The binder covers a patch of GTP pyrophosphokinase from Eubacteriales made of one helix, the loops at either end of it and an adjoining strand. The patch mixes nonpolar side chains with exposed backbone and has positive charges around its rim.

Target sequence, possibly a single domain of the enzyme: MEVSWSSAGKGKFEAEIQIKAIDRRGIVNEITHIVAMDKLSLNGINARKGKDSIVSINLLVEVNDTEELKILMKKLKAIPGVESIYRMTN

The starting design is an 87-residue helical minibinder: SIEELIKEVQKLVKDDPELQKKLQRVIDKYKNGSESALEIAAKIINILYEVLIVLEEKGIDDEKLKKYVKKLPEKFEDLFYEKLRNQ

Co-folded model of the target and the binder:
Amino acid sequence: MEVSWSSAGKGKFEAEIQIKAIDRRGIVNEITHIVAMDKLSLNGINARKGKDSIVSINLLVEVNDTEELKILMKKLKAIPGVESIYRMTN
Amino acid sequence: SIEELIKEVQKLVKDDPELQKKLQRVIDKYKNGSESALEIAAKIINILYEVLIVLEEKGIDDEKLKKYVKKLPEKFEDLFYEKLRNQ
Repeated sequence: MEVSWSSAGKGKFEAEIQIKAIDRRGIVNEITHIVAMDKLSLNGINARKGKDSIVSINLLVEVNDTEELKILMKKLKAIPGVESIYRMTN
Repeated sequence: SIEELIKEVQKLVKDDPELQKKLQRVIDKYKNGSESALEIAAKIINILYEVLIVLEEKGIDDEKLKKYVKKLPEKFEDLFYEKLRNQ
């Protein structure tokens, strides 16, 4: 059975989000704080320093559905210094 | 050190089976070397914010404890930022 998203049980799916933000202290704390407030599992986080004082952060989270993901992305976009946020497709 | 900070987090989650389980999984990955120090630190920061949420949900009104727990993510973030800067 192919699991691209799930409607019940252990059917949470993992989403990858790319965040581009101004490289400042506190950005990782604010991201992880929001993930915890939404009671989501943080499966992974990677950060790479980009050009022009921008940091690229890839976030792996488990969500129950796309609405939950949409809410999370909206909150993350509102963090001061976040310039863009995209859901990565695999 | 990250090991010393992990011991502090272990004390904080000692009586919460769900968070203890989450932390143990992170510790296992740290010991096995299967994840980078950056990933381990970020996951522990996330657990620390869950501790604050649990304290709030249980109605625990210990401001000294809450302030202590809030400072630990800052220490882990400093380690994370150092690793990012050294990439």

These structures and binding outcomes are predictions, with no laboratory measurement behind them. The binder meets the target mainly through its third and fourth helices. Each round alters the best design so far, called the template, and is judged against it.

We begin with D78P, in the binder's fourth helix, where the aspartate forms a salt bridge with target R25. Predicted binding after D78P is weaker, and the variant has no reliable placement on the target. Proline removes the charge and also lacks the backbone NH a helix needs, so either could be responsible.

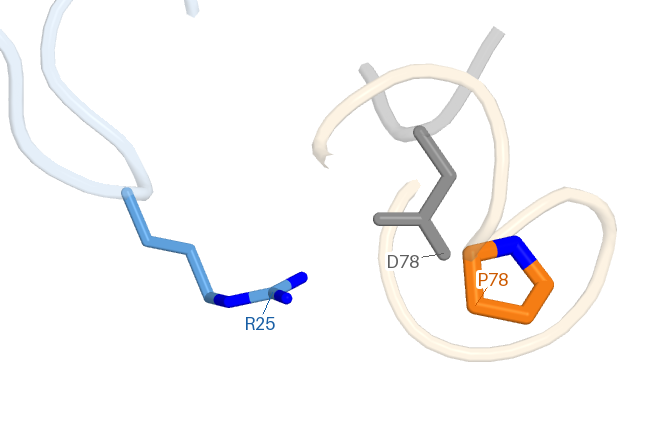
D78P beside target R25; in the close-ups, old side chains are gray, new ones orange and target residues blue. These views use one predicted model apiece and draw its polar contacts as dashes; some don't hold up in repeat predictions, and the text doesn't count them.

Next comes K43L+I53V, both in the third helix. Binder K43 hydrogen-bonds to the backbone of target N43, and I53 rests on target A36 and M37. Should the binder carry this pair, its affinity is expected to rise sharply, so it becomes the template. L43 lies against target L42, G44 and I45, while V53 keeps only M37. Binder K29 takes over the backbone bond to N43, and binder R25 pairs with target E62. Added nonpolar packing is a plausible explanation, though we cannot divide the credit between the two changes.

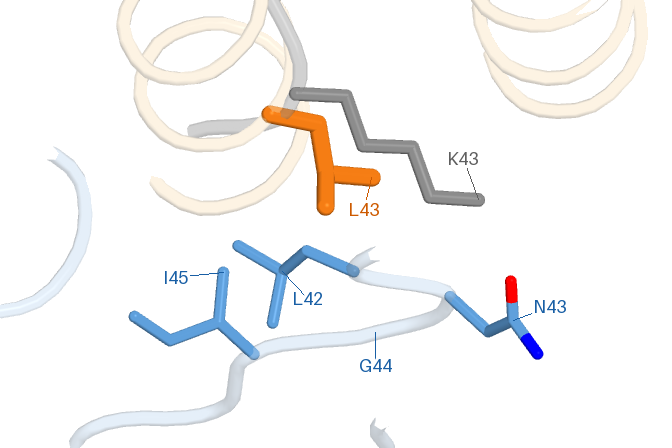
K43L with target L42, N43, G44 and I45.

E50I replaces a third-helix glutamate that leans on target K39. Due to this change, the modelled interaction is badly undermined, and no convincing complex emerges. An acid may suit the lysine's neighborhood better than a branched hydrocarbon does.

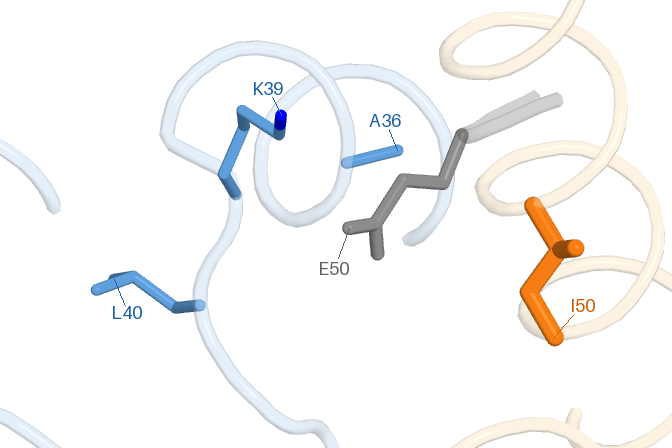
E50I, with the variant laid onto the earlier design's pose, near target A36, K39 and L40.

E77W alters a fourth-helix glutamate that touches target R25 and G26 and hydrogen-bonds to the G26 backbone. Next to the template, this variant is predicted to bind much worse. The tryptophan lies on target V28 and N29 instead. Binder Y49 gains a hydrogen bond to N29, but binder P73 loses one, and Y81 leaves target R24. The large ring probably crowds the start of the target helix.

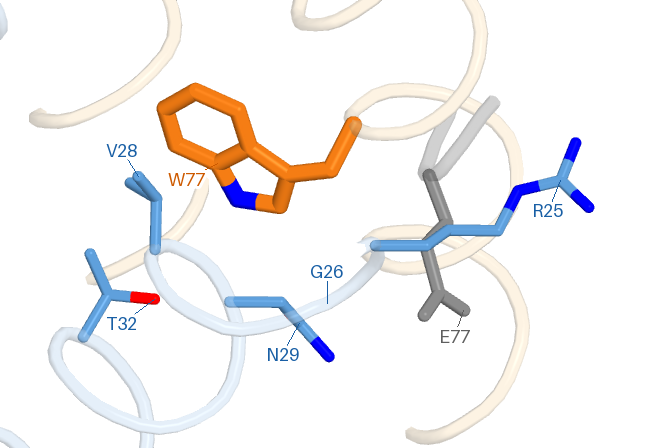
E77W with target R25, G26, V28, N29 and T32.

N46M+L84D changes both contacting helices. Binder N46 hydrogen-bonds to the backbone of target T32 and touches T32 and L42, while binder L84 sits on target A47 and V55. Checked computationally, the pair looks like a major downgrade, with no trustworthy binding pose. Methionine cannot replace the amide's hydrogen bond, and aspartate brings charge to a nonpolar spot; either could do the damage.

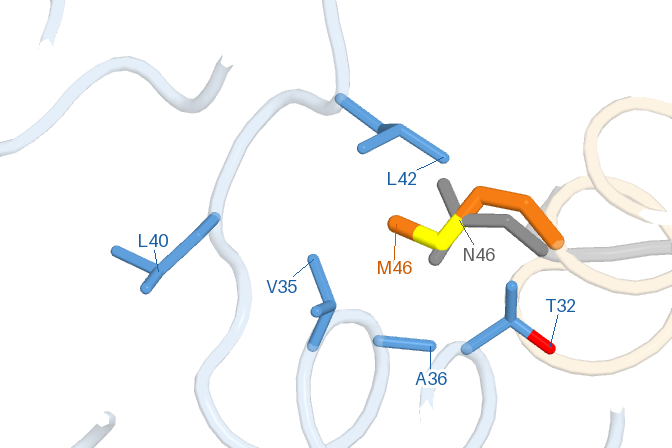
N46M with target T32, V35, A36, L40 and L42.

L43F exchanges the leucine that covers target L42, G44 and I45. Binding after L43F is computed to be weaker. The ring touches L42, N43 and G44 but misses I45, and the bridge from binder R25 to target E62 disappears. Being hydrophobic is apparently not enough here; shape seems to matter too.

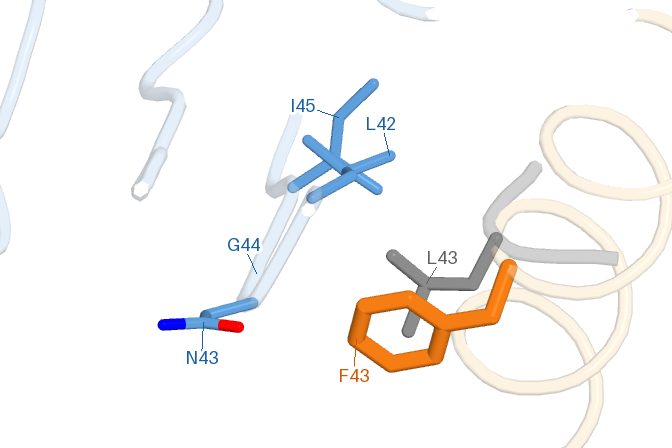
L43F with target L42, N43, G44 and I45.

E77T returns to the glutamate lying against target R25 and G26. With this change, predicted affinity rises, and the variant becomes the template. Threonine keeps contact with R25 and both touches and hydrogen-bonds to target N29. Binder Y49 also bonds to N29, and binder I45 packs against it, although the bridge to target E62 is lost. A small polar residue probably lets its neighbors settle around N29 while adding a bond of its own.

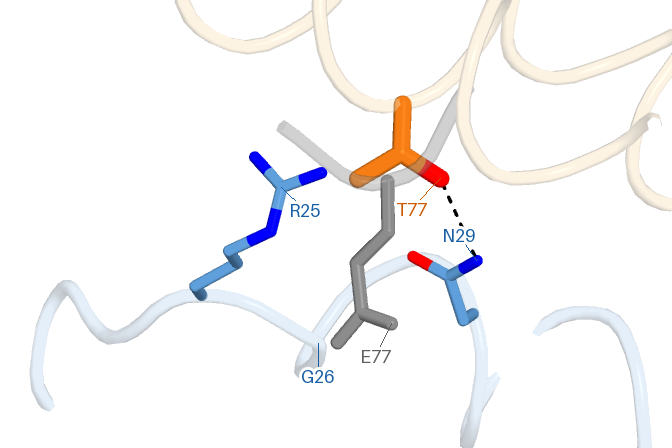
E77T with target R25, G26 and N29.

L43I swaps the leucine, now touching target L42 and I45, for its isomer. The modelled interaction is severely undermined. Isoleucine contacts target L42 and N43 and loses I45, while binder E74 and T77 both lose hold of target R25. Branching closer to the backbone may spoil the local fit enough to disturb distant contacts.

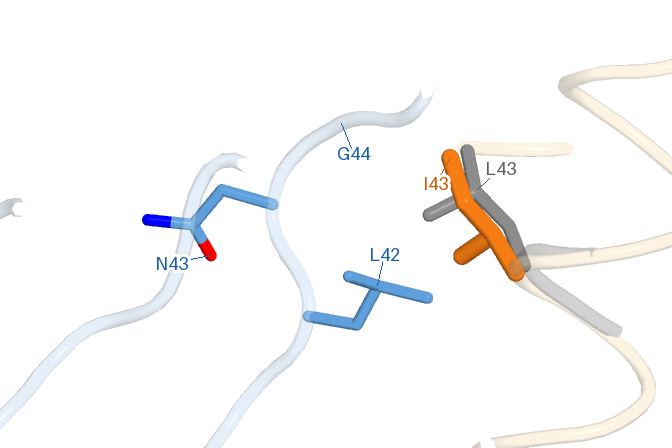
L43I, with the old binder laid onto the new pose, beside target L42, N43 and G44.

Y49H changes a third-helix tyrosine that packs on target N29 and H33 and hydrogen-bonds to N29. Against the template, the variant is expected to bind far worse. Histidine bonds to both N29 and T32 and touches T32 and H33, which looks attractive locally. Yet binder Y81 loses its bonds to the backbone of target I27 and V28, and binder E74 loses its salt bridge. The larger tyrosine may hold the helices at a spacing that those contacts need.

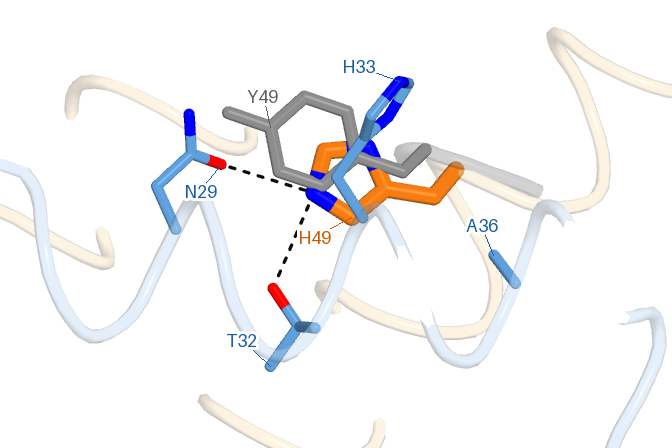
Y49H with target N29, T32, H33 and A36.

L43V+L84F changes two binder leucines, the first touching target L42 and I45, the second target A47, R48, K49 and V55. The calculation points to a steep downgrade and finds no dependable pose. Valine branches early like isoleucine, and phenylalanine may be too bulky for its site, but neither is tested alone.

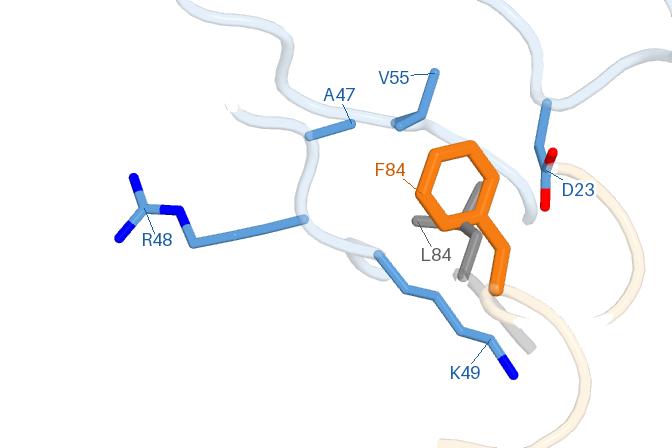
L84F with target D23, A47, R48, K49 and V55.

E39S shortens a third-helix glutamate that rests on target I45. Predicted binding after E39S is much stronger, and this becomes the template. The serine hydrogen-bonds to the backbone of target I45 and to target N46. Binder L43 regains target G44, and Y49 adds contact with target T32. A strand's edge offers unpaired backbone groups, and a short hydroxyl can probably satisfy one at close range without burying a charge.

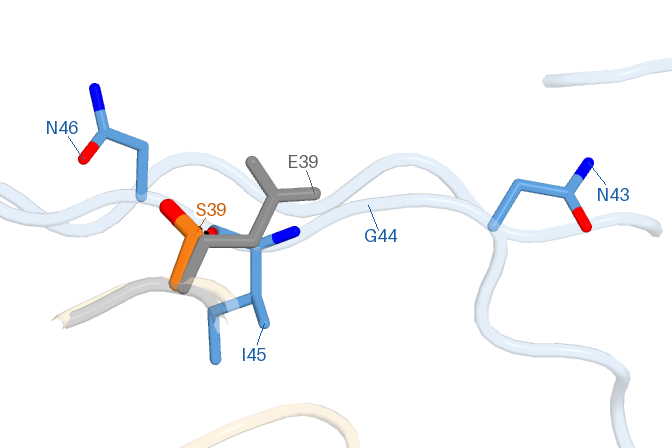
E39S with target N43, G44, I45 and N46.

L43M puts a flexible chain in place of the leucine on target L42, G44 and I45. Should the binder carry it, computed affinity falls a long way. Methionine touches only L42 and N43. Some polar contacts appear elsewhere, but binder K29 loses its bond to target N43, and S39 its bond to target N46. Like phenylalanine and isoleucine, methionine misses target I45, suggesting that leucine's reach to that residue matters.

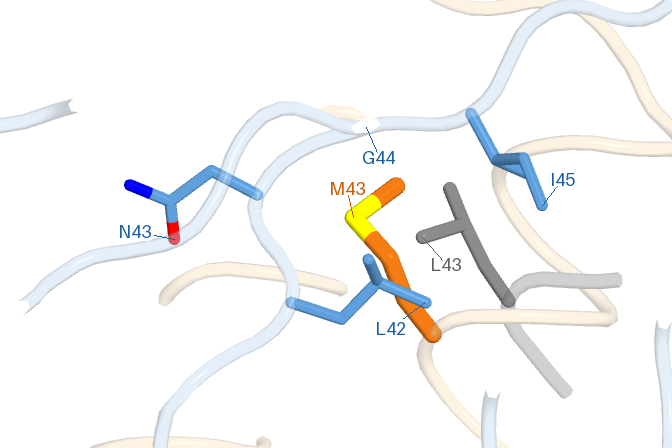
L43M with target L42, N43, G44 and I45.

R85D reverses a charge near the end of the fourth helix, where the binder's backbone hydrogen-bonds to target K49. In the model, the interaction is undermined. The aspartate forms a salt bridge with K49 but also sits near the negative target D23, and binder Q87 loses its bond to the K49 backbone. Repulsion and lost contacts probably outweigh the new pairing, a reason to inspect every charge near a site.

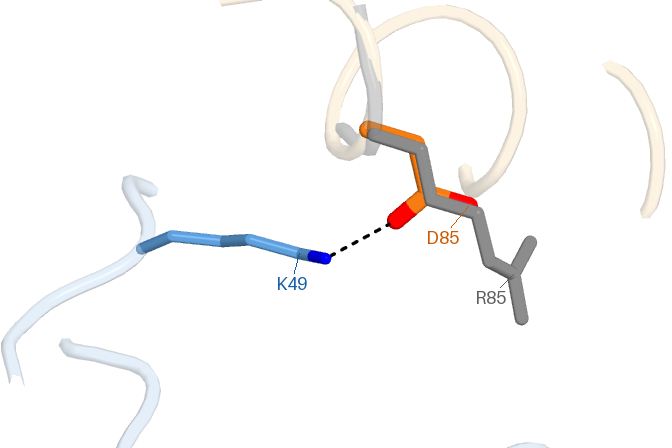
R85D beside target K49.

E57I replaces the third-helix glutamate that forms a salt bridge with target K39. The variant is predicted to bind about as well as the template, which stays in place. Isoleucine only grazes K39. This bridge at the rim seems to contribute little, as is common when water competes for both charges.

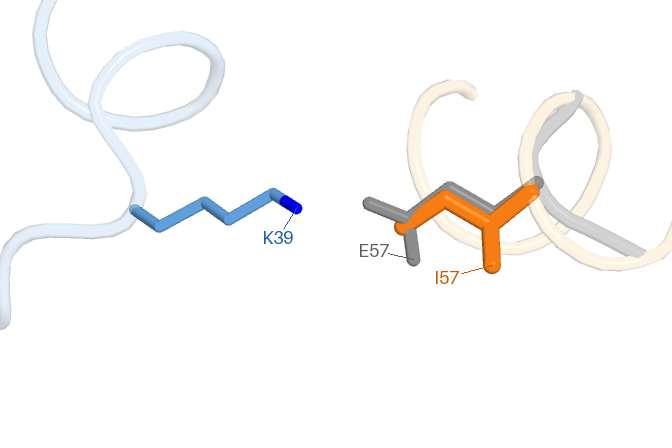
E57I beside target K39.

E74D trims one carbon from a fourth-helix glutamate paired with target R25. By computation it looks like a wash, so the template keeps E74. The shorter acid scarcely reaches R25. Binder D78 also pairs with that arginine, which may make this bridge dispensable.

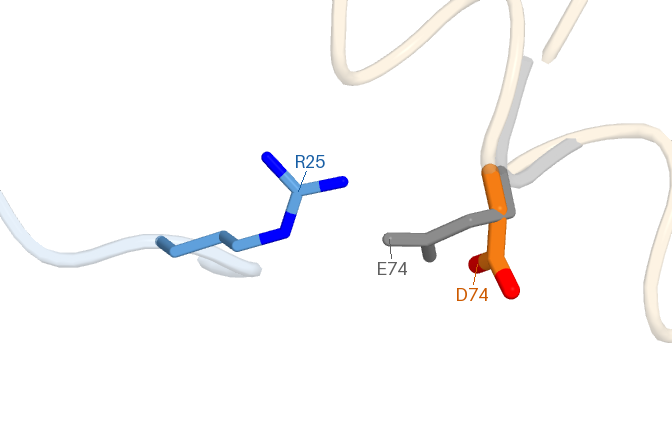
E74D beside target R25.

N46E replaces the binder asparagine that bonds to the backbone of target T32 and touches T32 and L42. Binding after N46E is predicted to be far weaker. Glutamate lies against target V35, A36 and L42 without that bond, and binder L38 and V53 lose their contacts with target A47 and M37. A charged carboxylate cannot donate a hydrogen bond to a backbone carbonyl, and it is probably costly among these nonpolar neighbors.

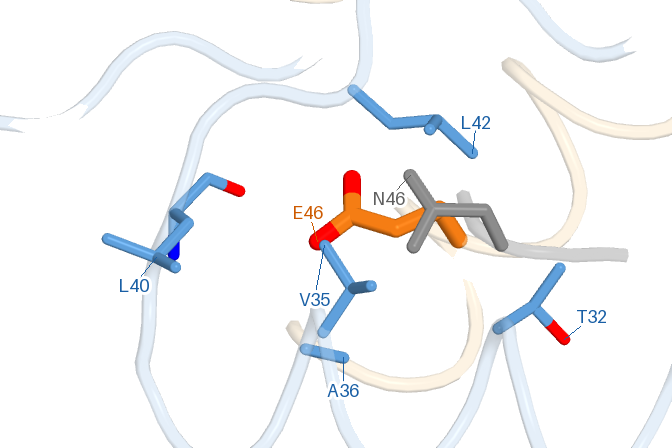
N46E with target T32, V35, A36, L40 and L42.

L84Y enlarges the binder leucine seated among target A47, R48, K49 and V55. With it, expected affinity drops steeply. Tyrosine hydrogen-bonds to target D23 and touches D23 and K49, but gives up A47, R48 and V55. The ring appears not to fit leucine's seat, and one polar bond is likely poor compensation.

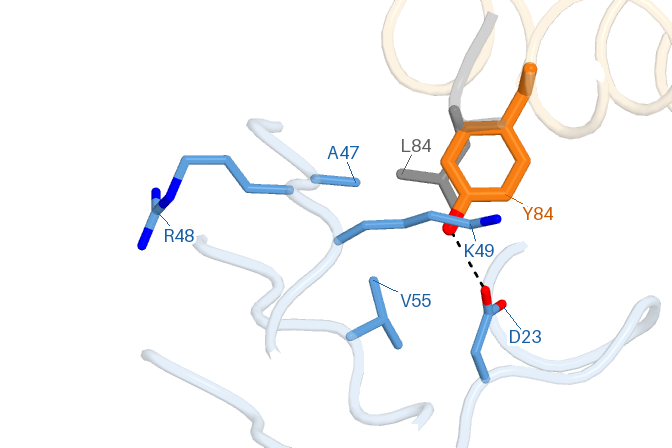
L84Y with target D23, A47, R48, K49 and V55.

I45V removes one carbon from a third-helix isoleucine that only brushes target V28, N29 and T32. The computed interaction is greatly undermined. Valine still brushes N29 and T32, while binder L38, S39 and E50 each lose a contact. Such light direct contacts do not explain so large an effect; the isoleucine may help support the binder's own helices.

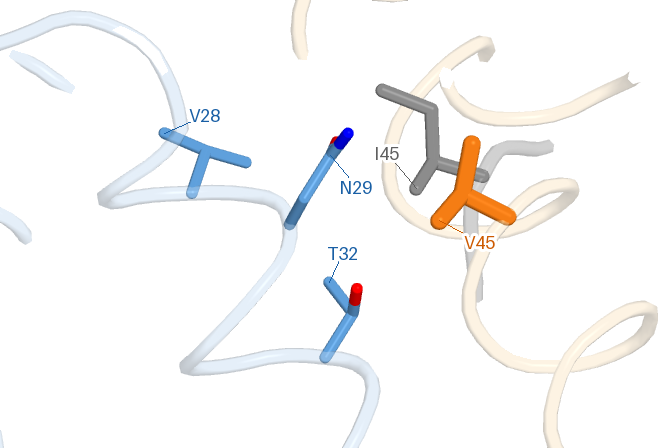
I45V with target V28, N29 and T32.

V53F+Q87N changes the binder valine on target M37 and the terminal glutamine, which hydrogen-bonds to the backbone of target A47 and K49. Compared with the template, the modelled variant binds much worse. Phenylalanine touches A36 and M37, asparagine makes no lasting contact, and binder L43 and N46 lose their packing on target I45 and T32. Bulk at 53 could push the helix away, or the shorter amide could release the tail; this round cannot separate them.

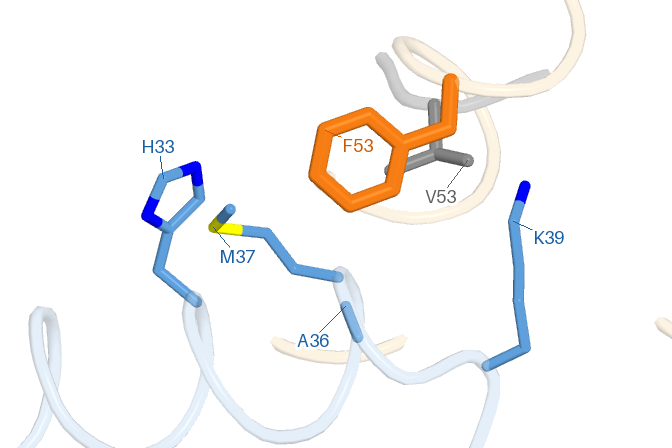
V53F with target H33, A36, M37 and K39.

The best design overall is therefore K43L+I53V+E77T+E39S, predicted to bind far more strongly than the start, with a confidently modelled interface.

Its sequence: SIEELIKEVQKLVKDDPELQKKLQRVIDKYKNGSESALSIAALIINILYEVLVVLEEKGIDDEKLKKYVKKLPEKFTDLFYEKLRNQ

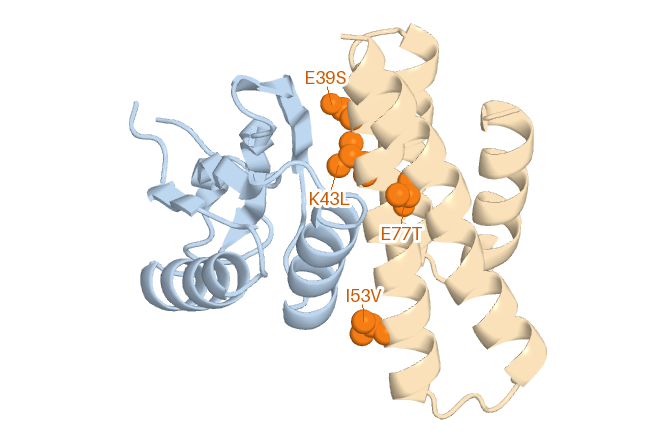
The whole final complex, with the target pale blue, the binder pale orange and side chains that differ from the start as orange spheres.

For this target, the predictions favor closely fitted side chains and short, uncharged hydrogen-bonding groups. Along the target strand, they favor serine at binder position 39 for target I45 and N46, leucine at 43 across target L42, G44 and I45, and leucine at 84 among target A47, R48, K49 and V55. Along the target helix, they favor asparagine at binder 46 for the T32 backbone, with tyrosine at 49 and threonine at 77 around N29. Isoleucine at binder 45 and glutamate at 50 are worth keeping, though the reasons are less clear. Binder F80 and Y81 also make many contacts near target V28, but neither is varied, and V53 and Q87 are never tested alone.

At the rim, the salt bridges from binder 57 and 74 each appear expendable. The predictions argue against large rings at binder 43, 77 and 84, acids at 46 and 85, proline at 78, and even modest reshaping at 43 and 45. They favor a new contact chiefly when the surrounding fit survives it.